The target is ENX16_02505, a small protein of the UPF0235 family from a candidate division WOR-3 bacterium. Its binding site is a largely nonpolar patch where the end of a helix meets several strands, with loops along the rim.

Target sequence: MRITVRVKPNSRAEGITGNPDGSLTISVKAPPVAGAANEAVVSLLARFFQVPKSSIRLVRGGRSRLKVFEVGS

Starting sequence of the 72-residue helical minibinder: DEREERKLTKEFKRLYKKAKRKLKKLKNSEELLKRADFYAWMWQNINFSPKDKRFLIRAMKRLLKKVEKELQ

The two are predicted to dock like this:
């Protein structure tokens, strides 16, 4: 399943919300450095969908604020 | 195609209603309830393929199993 995510790093709390365009906003506490925010998003999605982290991969937008993740492929 | 789509929608709605009913019985269910409601939001607002809709049905089934286990 491919989902479009807007990542908010440096947040006080983790969170997931839906956007009107069908993308998700995911807030993580991790800083926007060295893939830390991306890994925090992977961990949140794994918990949220109850799937292994290994079933989640970043497929587009590695350094972009707008990313596409594959979940449970 | 249309028939499969209707079957998938009926199944998801049935699971969602069942999960919400059981979550009303569970203490400290706010996080799980938000999760179930968010799966329903995704169903309505993201144009998923049938394959991706089946993934979301499986996610709702996993949530329901967790809720049922917590109620024991």
């Amino acid at each position: 399943m491919r989902i479009t995510v807007r990542v908010k790093p440096n947040s006080r709390a983790e969170g997931i919300t839906g956007n009107p365009d069908g993308s998700l906003t995911i807030s993580v506490k991790a800083p926007p450095v060295a893939g830390a925010a991306n890994e925090a998003v992977v961990s949140l999605l794994a918990r949220f969908f109850q799937v292994p982290k290994s079933s989640i991969r970043l497929v587009r937008g590695g350094r972009s604020r707008l990313k596409v993740f594959e979940v449970g492929s | 195609d249309e028939r499969e789509e209707r079957k998938l929608t009926k199944e998801f709605k049935r699971l969602y209603k069942k999960a919400k009913r059981k979550l009303k019985k569970l203490k400290n269910s706010e996080e799980l309830l938000k999760r179930a409601d968010f799966y329903a939001w995704m169903w309505q607002n993201i144009n998923f393929s049938p394959k991706d809709k089946r993934f979301l049905i499986r996610a709702m089934k996993r949530l329901l199993k967790k809720v049922e286990k917590e109620l024991q």

All the structures and effects on binding described here come from calculation, not from experiment.

The site is built around the target's helix residues F48 and F49 and its strand residues M1 and L24. From the binder's second helix, F38 lies against target I16, T17, G18, L24 and F48, while W41 covers target G18, N19, G22 and L24. Binder Y39 rests on both target phenylalanines, and binder M42 spans target M1 and F49. From the third helix, F55 sits among target M1, F49, V51, V71 and G72, and R62 hydrogen-bonds to the target backbone at F49 and Q50. Each trial mutates the best design so far, called the parent sequence, and is judged against it.

Trial 1, M42I, is predicted to be damaging. The binder's methionine reaches both M1 and F49 of the target, whereas isoleucine reaches only F49. Nearby, binder F38 shifts from target T17 and G18 toward F49, and a new salt bridge between binder E31 and target R47 does not make up the difference. A shorter side chain that branches near the backbone probably fits this space less well than a flexible one.

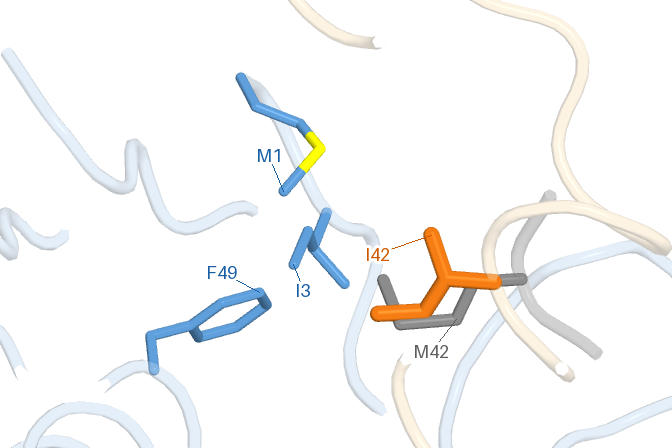
M42I beside target M1, I3 and F49, with the old side chain in gray, the new one in orange and the target's residues in blue. Throughout, dashed lines are the polar contacts of just the one model drawn; the text goes by what most predictions agree on, which may be fewer bonds.

In trial 2, F38Y, predicted binding is greatly reduced. Tyrosine keeps contact with target I16 and F48 but gives up T17, G18 and L24, and binder W41 also comes away from target L24. The only chemical addition is a hydroxyl. A polar group is costly to bury without a hydrogen-bonding partner, so the likely explanation is that this nonpolar part of the site accommodates it poorly.

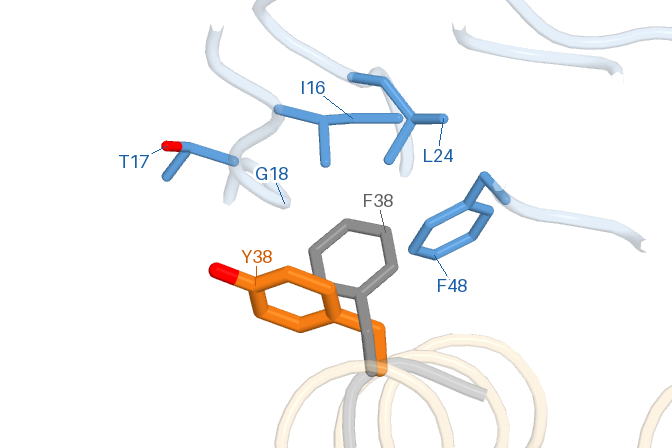
F38Y with target I16, T17, G18, L24 and F48.

Trial 3, L63I, is disfavored by the calculation. This third-helix leucine only grazes target Q50, and isoleucine makes no lasting contact at all. Its neighbor R62 loses both its packing and its backbone hydrogen bond with target Q50, although binder L56 gains contact with target M1. The effect may be indirect, with the branched isoleucine altering how this stretch of helix sits.

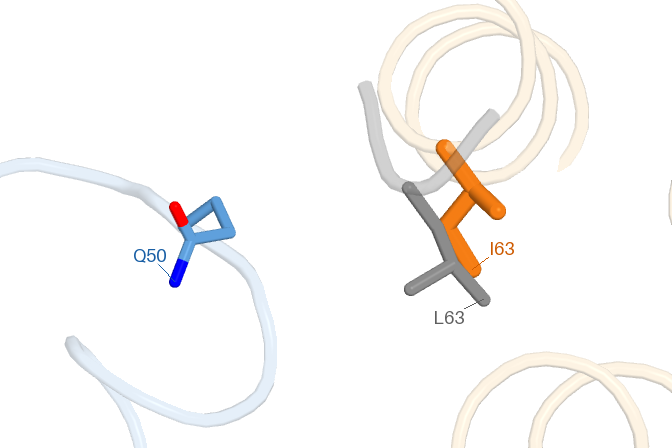
L63I near target Q50.

Trial 4 makes F48H in a loop of the binder, and predicted binding is essentially unchanged. The binder's F48, distinct from the target residue of the same number, leans on target M1. Histidine lets that contact go, and binder F55 loses touch with target V51, but neither loss seems to matter much here. With no gain, the mutation is not carried forward.

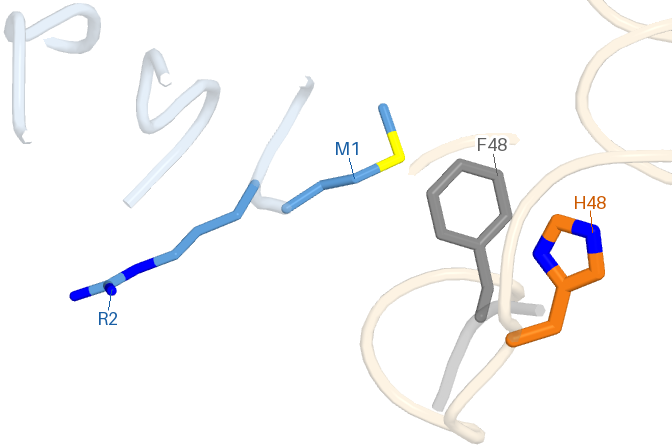
The binder's F48H mutation beside target M1 and R2.

Trial 5, N47A/A59V, is predicted to be advantageous. In the third helix, A59 only brushes target F49 and Q50, whereas valine packs against F49 and makes a backbone hydrogen bond with Q50. In the loop, N47 has no stable contact, and alanine just reaches target M1. Binder I46 takes over from binder F48 against target M1, while binder R62 loses its hydrogen bonds to the target backbone. Better nonpolar filling beside target F49 is a plausible cause, though the two mutations are not tested separately. Both enter the parent sequence.

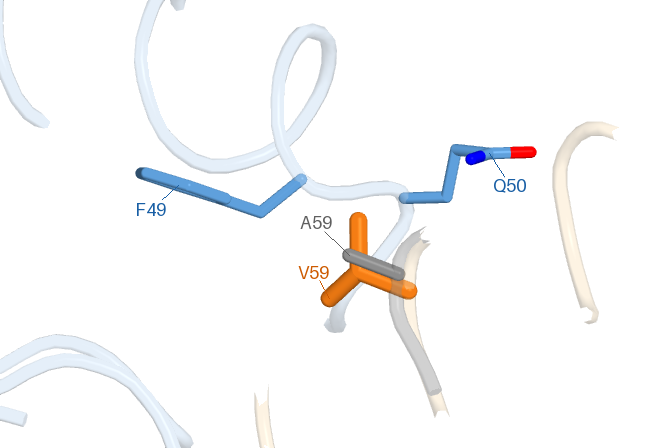
A59V with target F49 and Q50.

Trial 6, R35H/L63V, is inferior by the score to this new parent. Histidine in the second helix lies against target F48 just as arginine does, and valine, like leucine, hardly reaches target Q50. The contacts therefore do not explain the decline. Valine shares the near-backbone branching of the isoleucine in trial 3, which may suit position 63 poorly, but either mutation could be responsible.

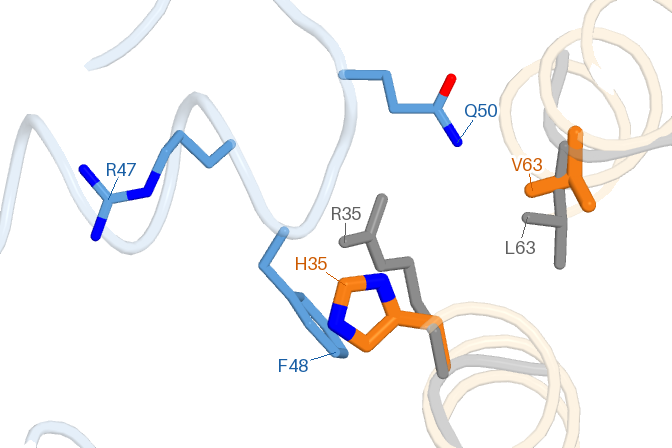
R35H/L63V with target R47, F48 and Q50.

Trial 7, D52F/F55L, is predicted to be severely damaging. In the parent's third helix, D52 touches target M1, and F55 fills the space bounded by target M1, F49, V51, V71 and G72. The variant cannot be placed reliably on the target, so its contacts are unknown. Leucine may be too small to replace the broad aromatic ring, and a bulky phenylalanine at 52 may crowd the region around target M1.

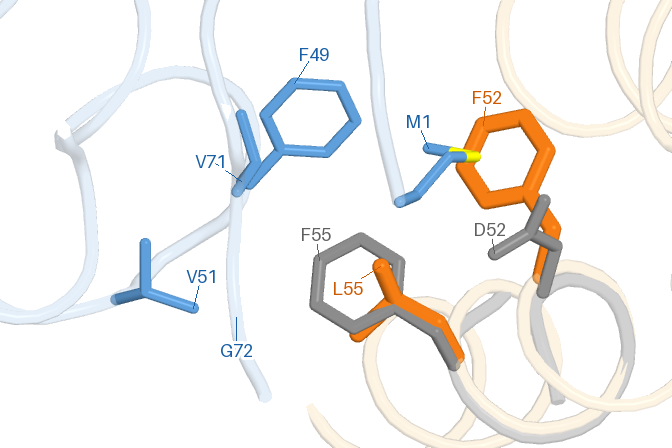
D52F/F55L laid onto the parent's pose, with target M1, F49, V51, V71 and G72.

Trial 8, L15R/L56M, is predicted to be tolerated, with no clear gain. Position 15, in the first helix, has no regular contact with the target as either residue. In the third helix, methionine at 56 turns a glancing contact with target M1 into proper packing. However, binder M42 loses target M1 and binder Y39 loses target F49, so the changes may cancel. The parent stays as it is.

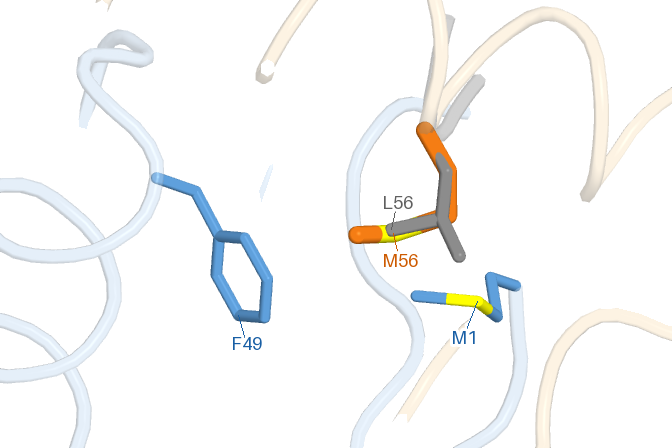
L56M beside target M1 and F49.

The calculation strongly disfavors trial 9, Y39Q/R62K. Glutamine preserves the tyrosine's hydrogen bond to the backbone of target F48 but loses its packing against target F48 and F49. Lysine at 62 stays against target Q50 and adds a hydrogen bond to its backbone. Elsewhere, binder F38 slides from target T17 and G18 toward F49, and target R47 gains a salt bridge with binder E31 while coming close to the like-charged binder R35. The missing aromatic ring is the leading suspect, since a hydrogen bond would do little to replace its cover of the two phenylalanines.

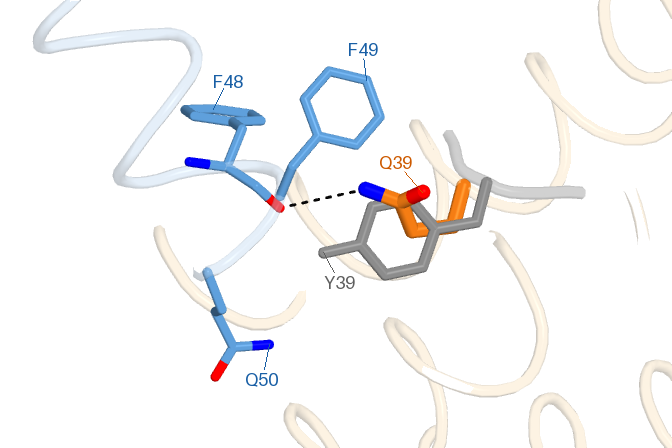
Y39Q with target F48, F49 and Q50.

Trial 10, F38H/R62F, is far inferior by the score. Histidine at 38 retains target F48 but none of the phenylalanine's contacts with I16, T17, G18 or L24, and binder M42 moves from target M1 to L24. Phenylalanine at 62 rests on target Q50 as arginine does. Taken with F38Y, this suggests that a ring carrying polar atoms is ill suited to position 38, although R62F may share the blame.

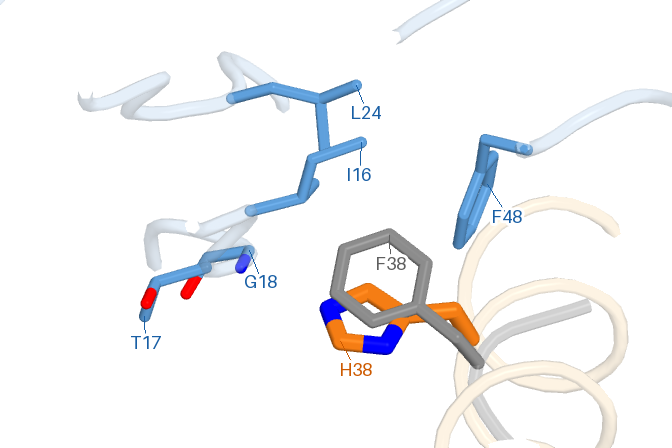
F38H with target I16, T17, G18, L24 and F48.

With K7R/K61E in trial 11, predicted binding is about unchanged. These positions, in the first and third helices, make no persistent contact with the target before or after mutation. Even the charge reversal at 61 has little effect, presumably because it lies outside the interface. Neither mutation is kept.

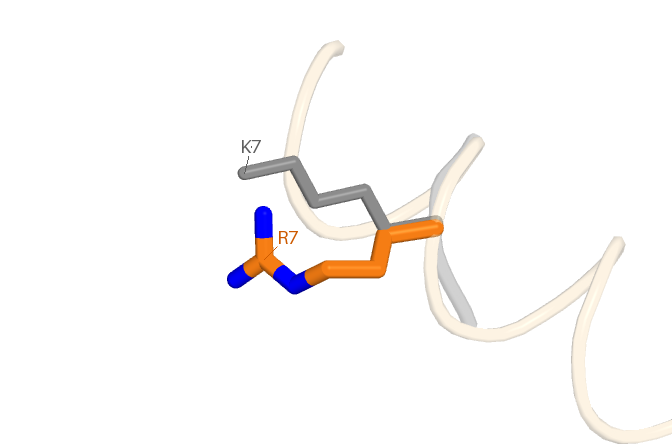
K7R, with no target residue close enough to be drawn.

Trial 12 makes L56M alone, and it is predicted to be tolerated without improving on the parent. Where leucine only skims target M1, methionine packs against both M1 and F49. As in trial 8, binder Y39 loses target F49 and binder M42 loses target M1, which ties those losses to L56M. Neighboring side chains appear to compete for the same surface, so a new contact need not be a net gain.

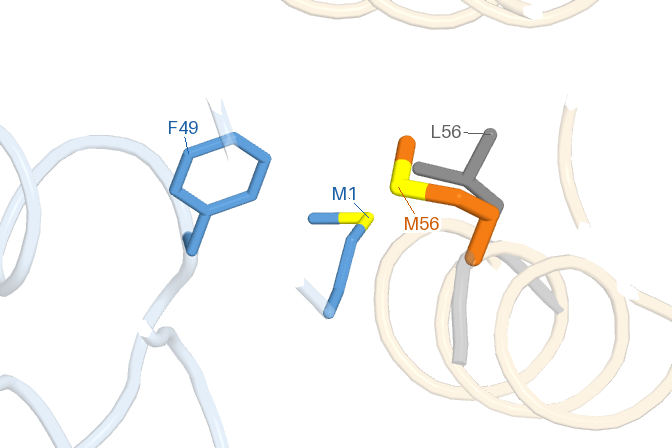
L56M with target M1 and F49.

Predicted binding is reduced in trial 13, R35Q/F55Y. Glutamine at 35 maintains the contact with target F48. Tyrosine at 55 keeps target M1, F49, V71 and G72, but exchanges V51 for S73. Binder R62 regains a hydrogen bond to the backbone of target F49, while binder F38 loses target T17 and G18 and binder Y39 loses target F49. The added hydroxyl may nudge the binder out of position, but its effect cannot be separated from the loss of R35.

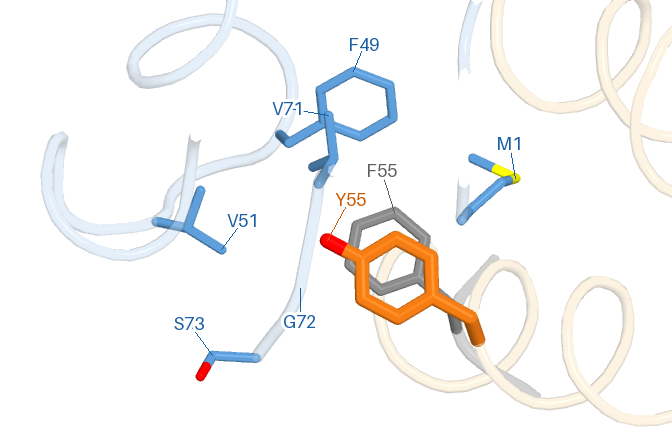
F55Y with target M1, F49, V51, V71, G72 and S73.

Trial 14, F38M, is favored by the calculation. Methionine keeps target T17 and F48 while giving up I16, G18 and L24. Around it the interface rearranges: binder M42 leaves target M1 for L24 and F48, binder L56 settles against target M1, and binder I46 loses target G22. Tyrosine and histidine also shed contacts at 38, so the extent of contact alone cannot account for these outcomes. Methionine differs in being both nonpolar and flexible, which may let its neighbors pack better without burying a polar group. F38M joins the parent sequence.

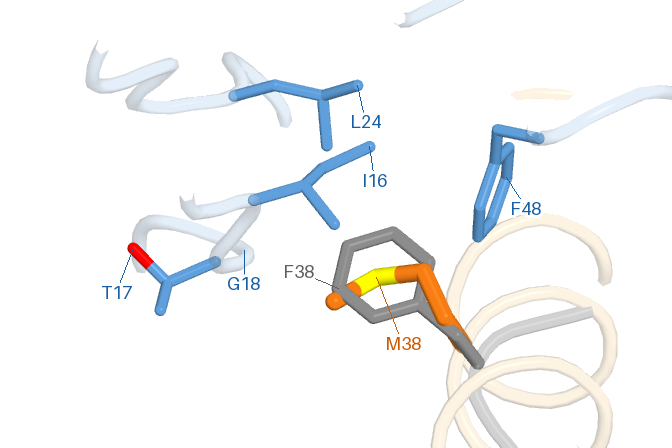
F38M with target I16, T17, G18, L24 and F48.

Trial 15, I57V/K69R, is level with the updated parent by the score. Both are conservative changes in the third helix, and neither position engages the target with its old or new side chain. The parent is retained.

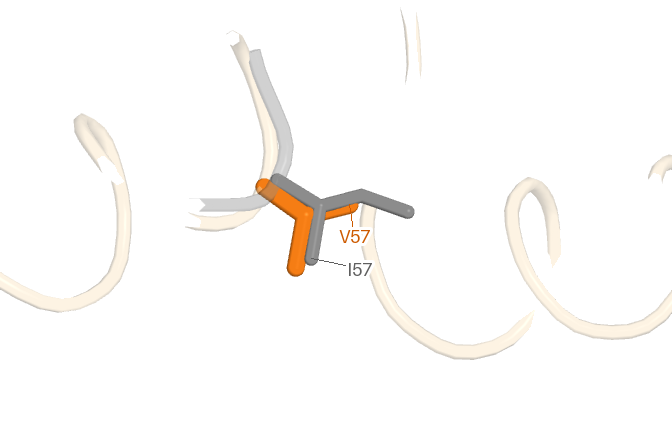
I57V, with no target residue near enough to be shown.

Trial 16, R62K, leaves predicted binding practically unchanged and is not adopted. Lysine lies along target Q50 as arginine does and adds a hydrogen bond to its backbone. Such a bond at the rim may be worth little because water competes for it. Although the parent now carries M38, this result strengthens the inference that Y39Q causes the large decline in trial 9.

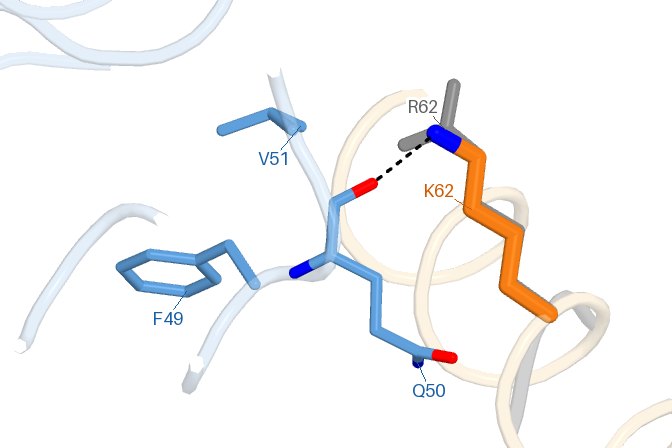
R62K with target F49, Q50 and V51.

Trial 17, R35E, is predicted to be damaging. Glutamate still touches target F48, but binder Y39 loses target F49. One might expect a negative charge to benefit from the nearby target R47, yet no salt bridge appears. Every variant that replaces R35 fares worse, perhaps because arginine's long side chain suits this edge, though only this trial isolates the position and the contacts give no clear reason.

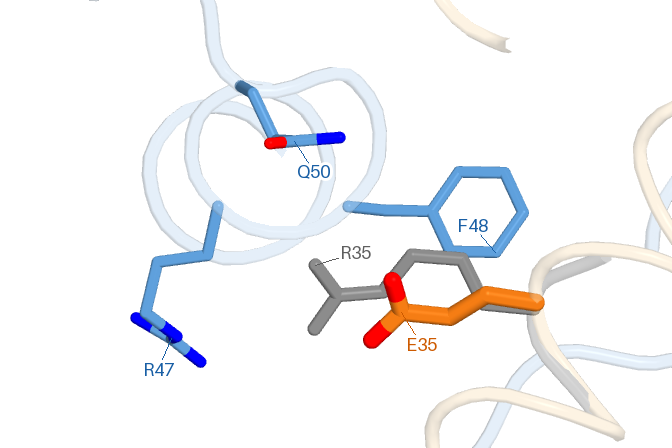
R35E with target R47, F48 and Q50.

The best design overall is the one from trial 14, which carries F38M/N47A/A59V. Its predicted binding is greatly improved over the start, and its interface is modelled with confidence.

Final sequence: DEREERKLTKEFKRLYKKAKRKLKKLKNSEELLKRADMYAWMWQNIAFSPKDKRFLIRVMKRLLKKVEKELQ

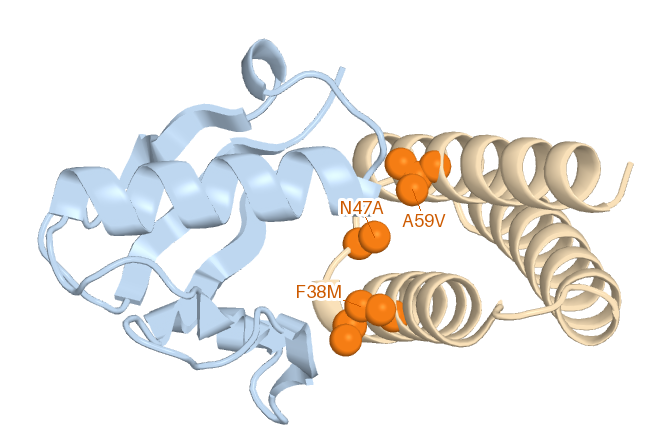
The final complex, with the target in pale blue, the binder in pale orange and the side chains that differ from the start as orange spheres.

The predictions favor a binder that covers the target's F48, F49, L24 and M1 with closely fitted nonpolar side chains. On the binder's second helix, that means flexible methionines at 38 and 42, and a tyrosine at 39 that supplies ring packing as well as a hydrogen bond to the target backbone. W41 covers the target's strands, though no alternative is tested. On the third helix, the preferred arrangement has phenylalanine at 55 among target M1, F49, V51, V71 and G72, and valine at 59 against target F49, the latter tested only together with alanine at loop position 47. At the rim, the calculation prefers arginine at 35 and leucine at 63, and accepts either arginine or lysine at 62.

The changes to avoid, on these predictions, are polar rings at 38, isoleucine at 42 or 63, glutamate at 35 and, most probably, loss of the ring at 39. Replacing F55 also looks risky, although that evidence comes only from paired mutations. The substitutions tried away from the interface make little difference, and an extra contact or hydrogen bond is best judged by what happens to the packing around it.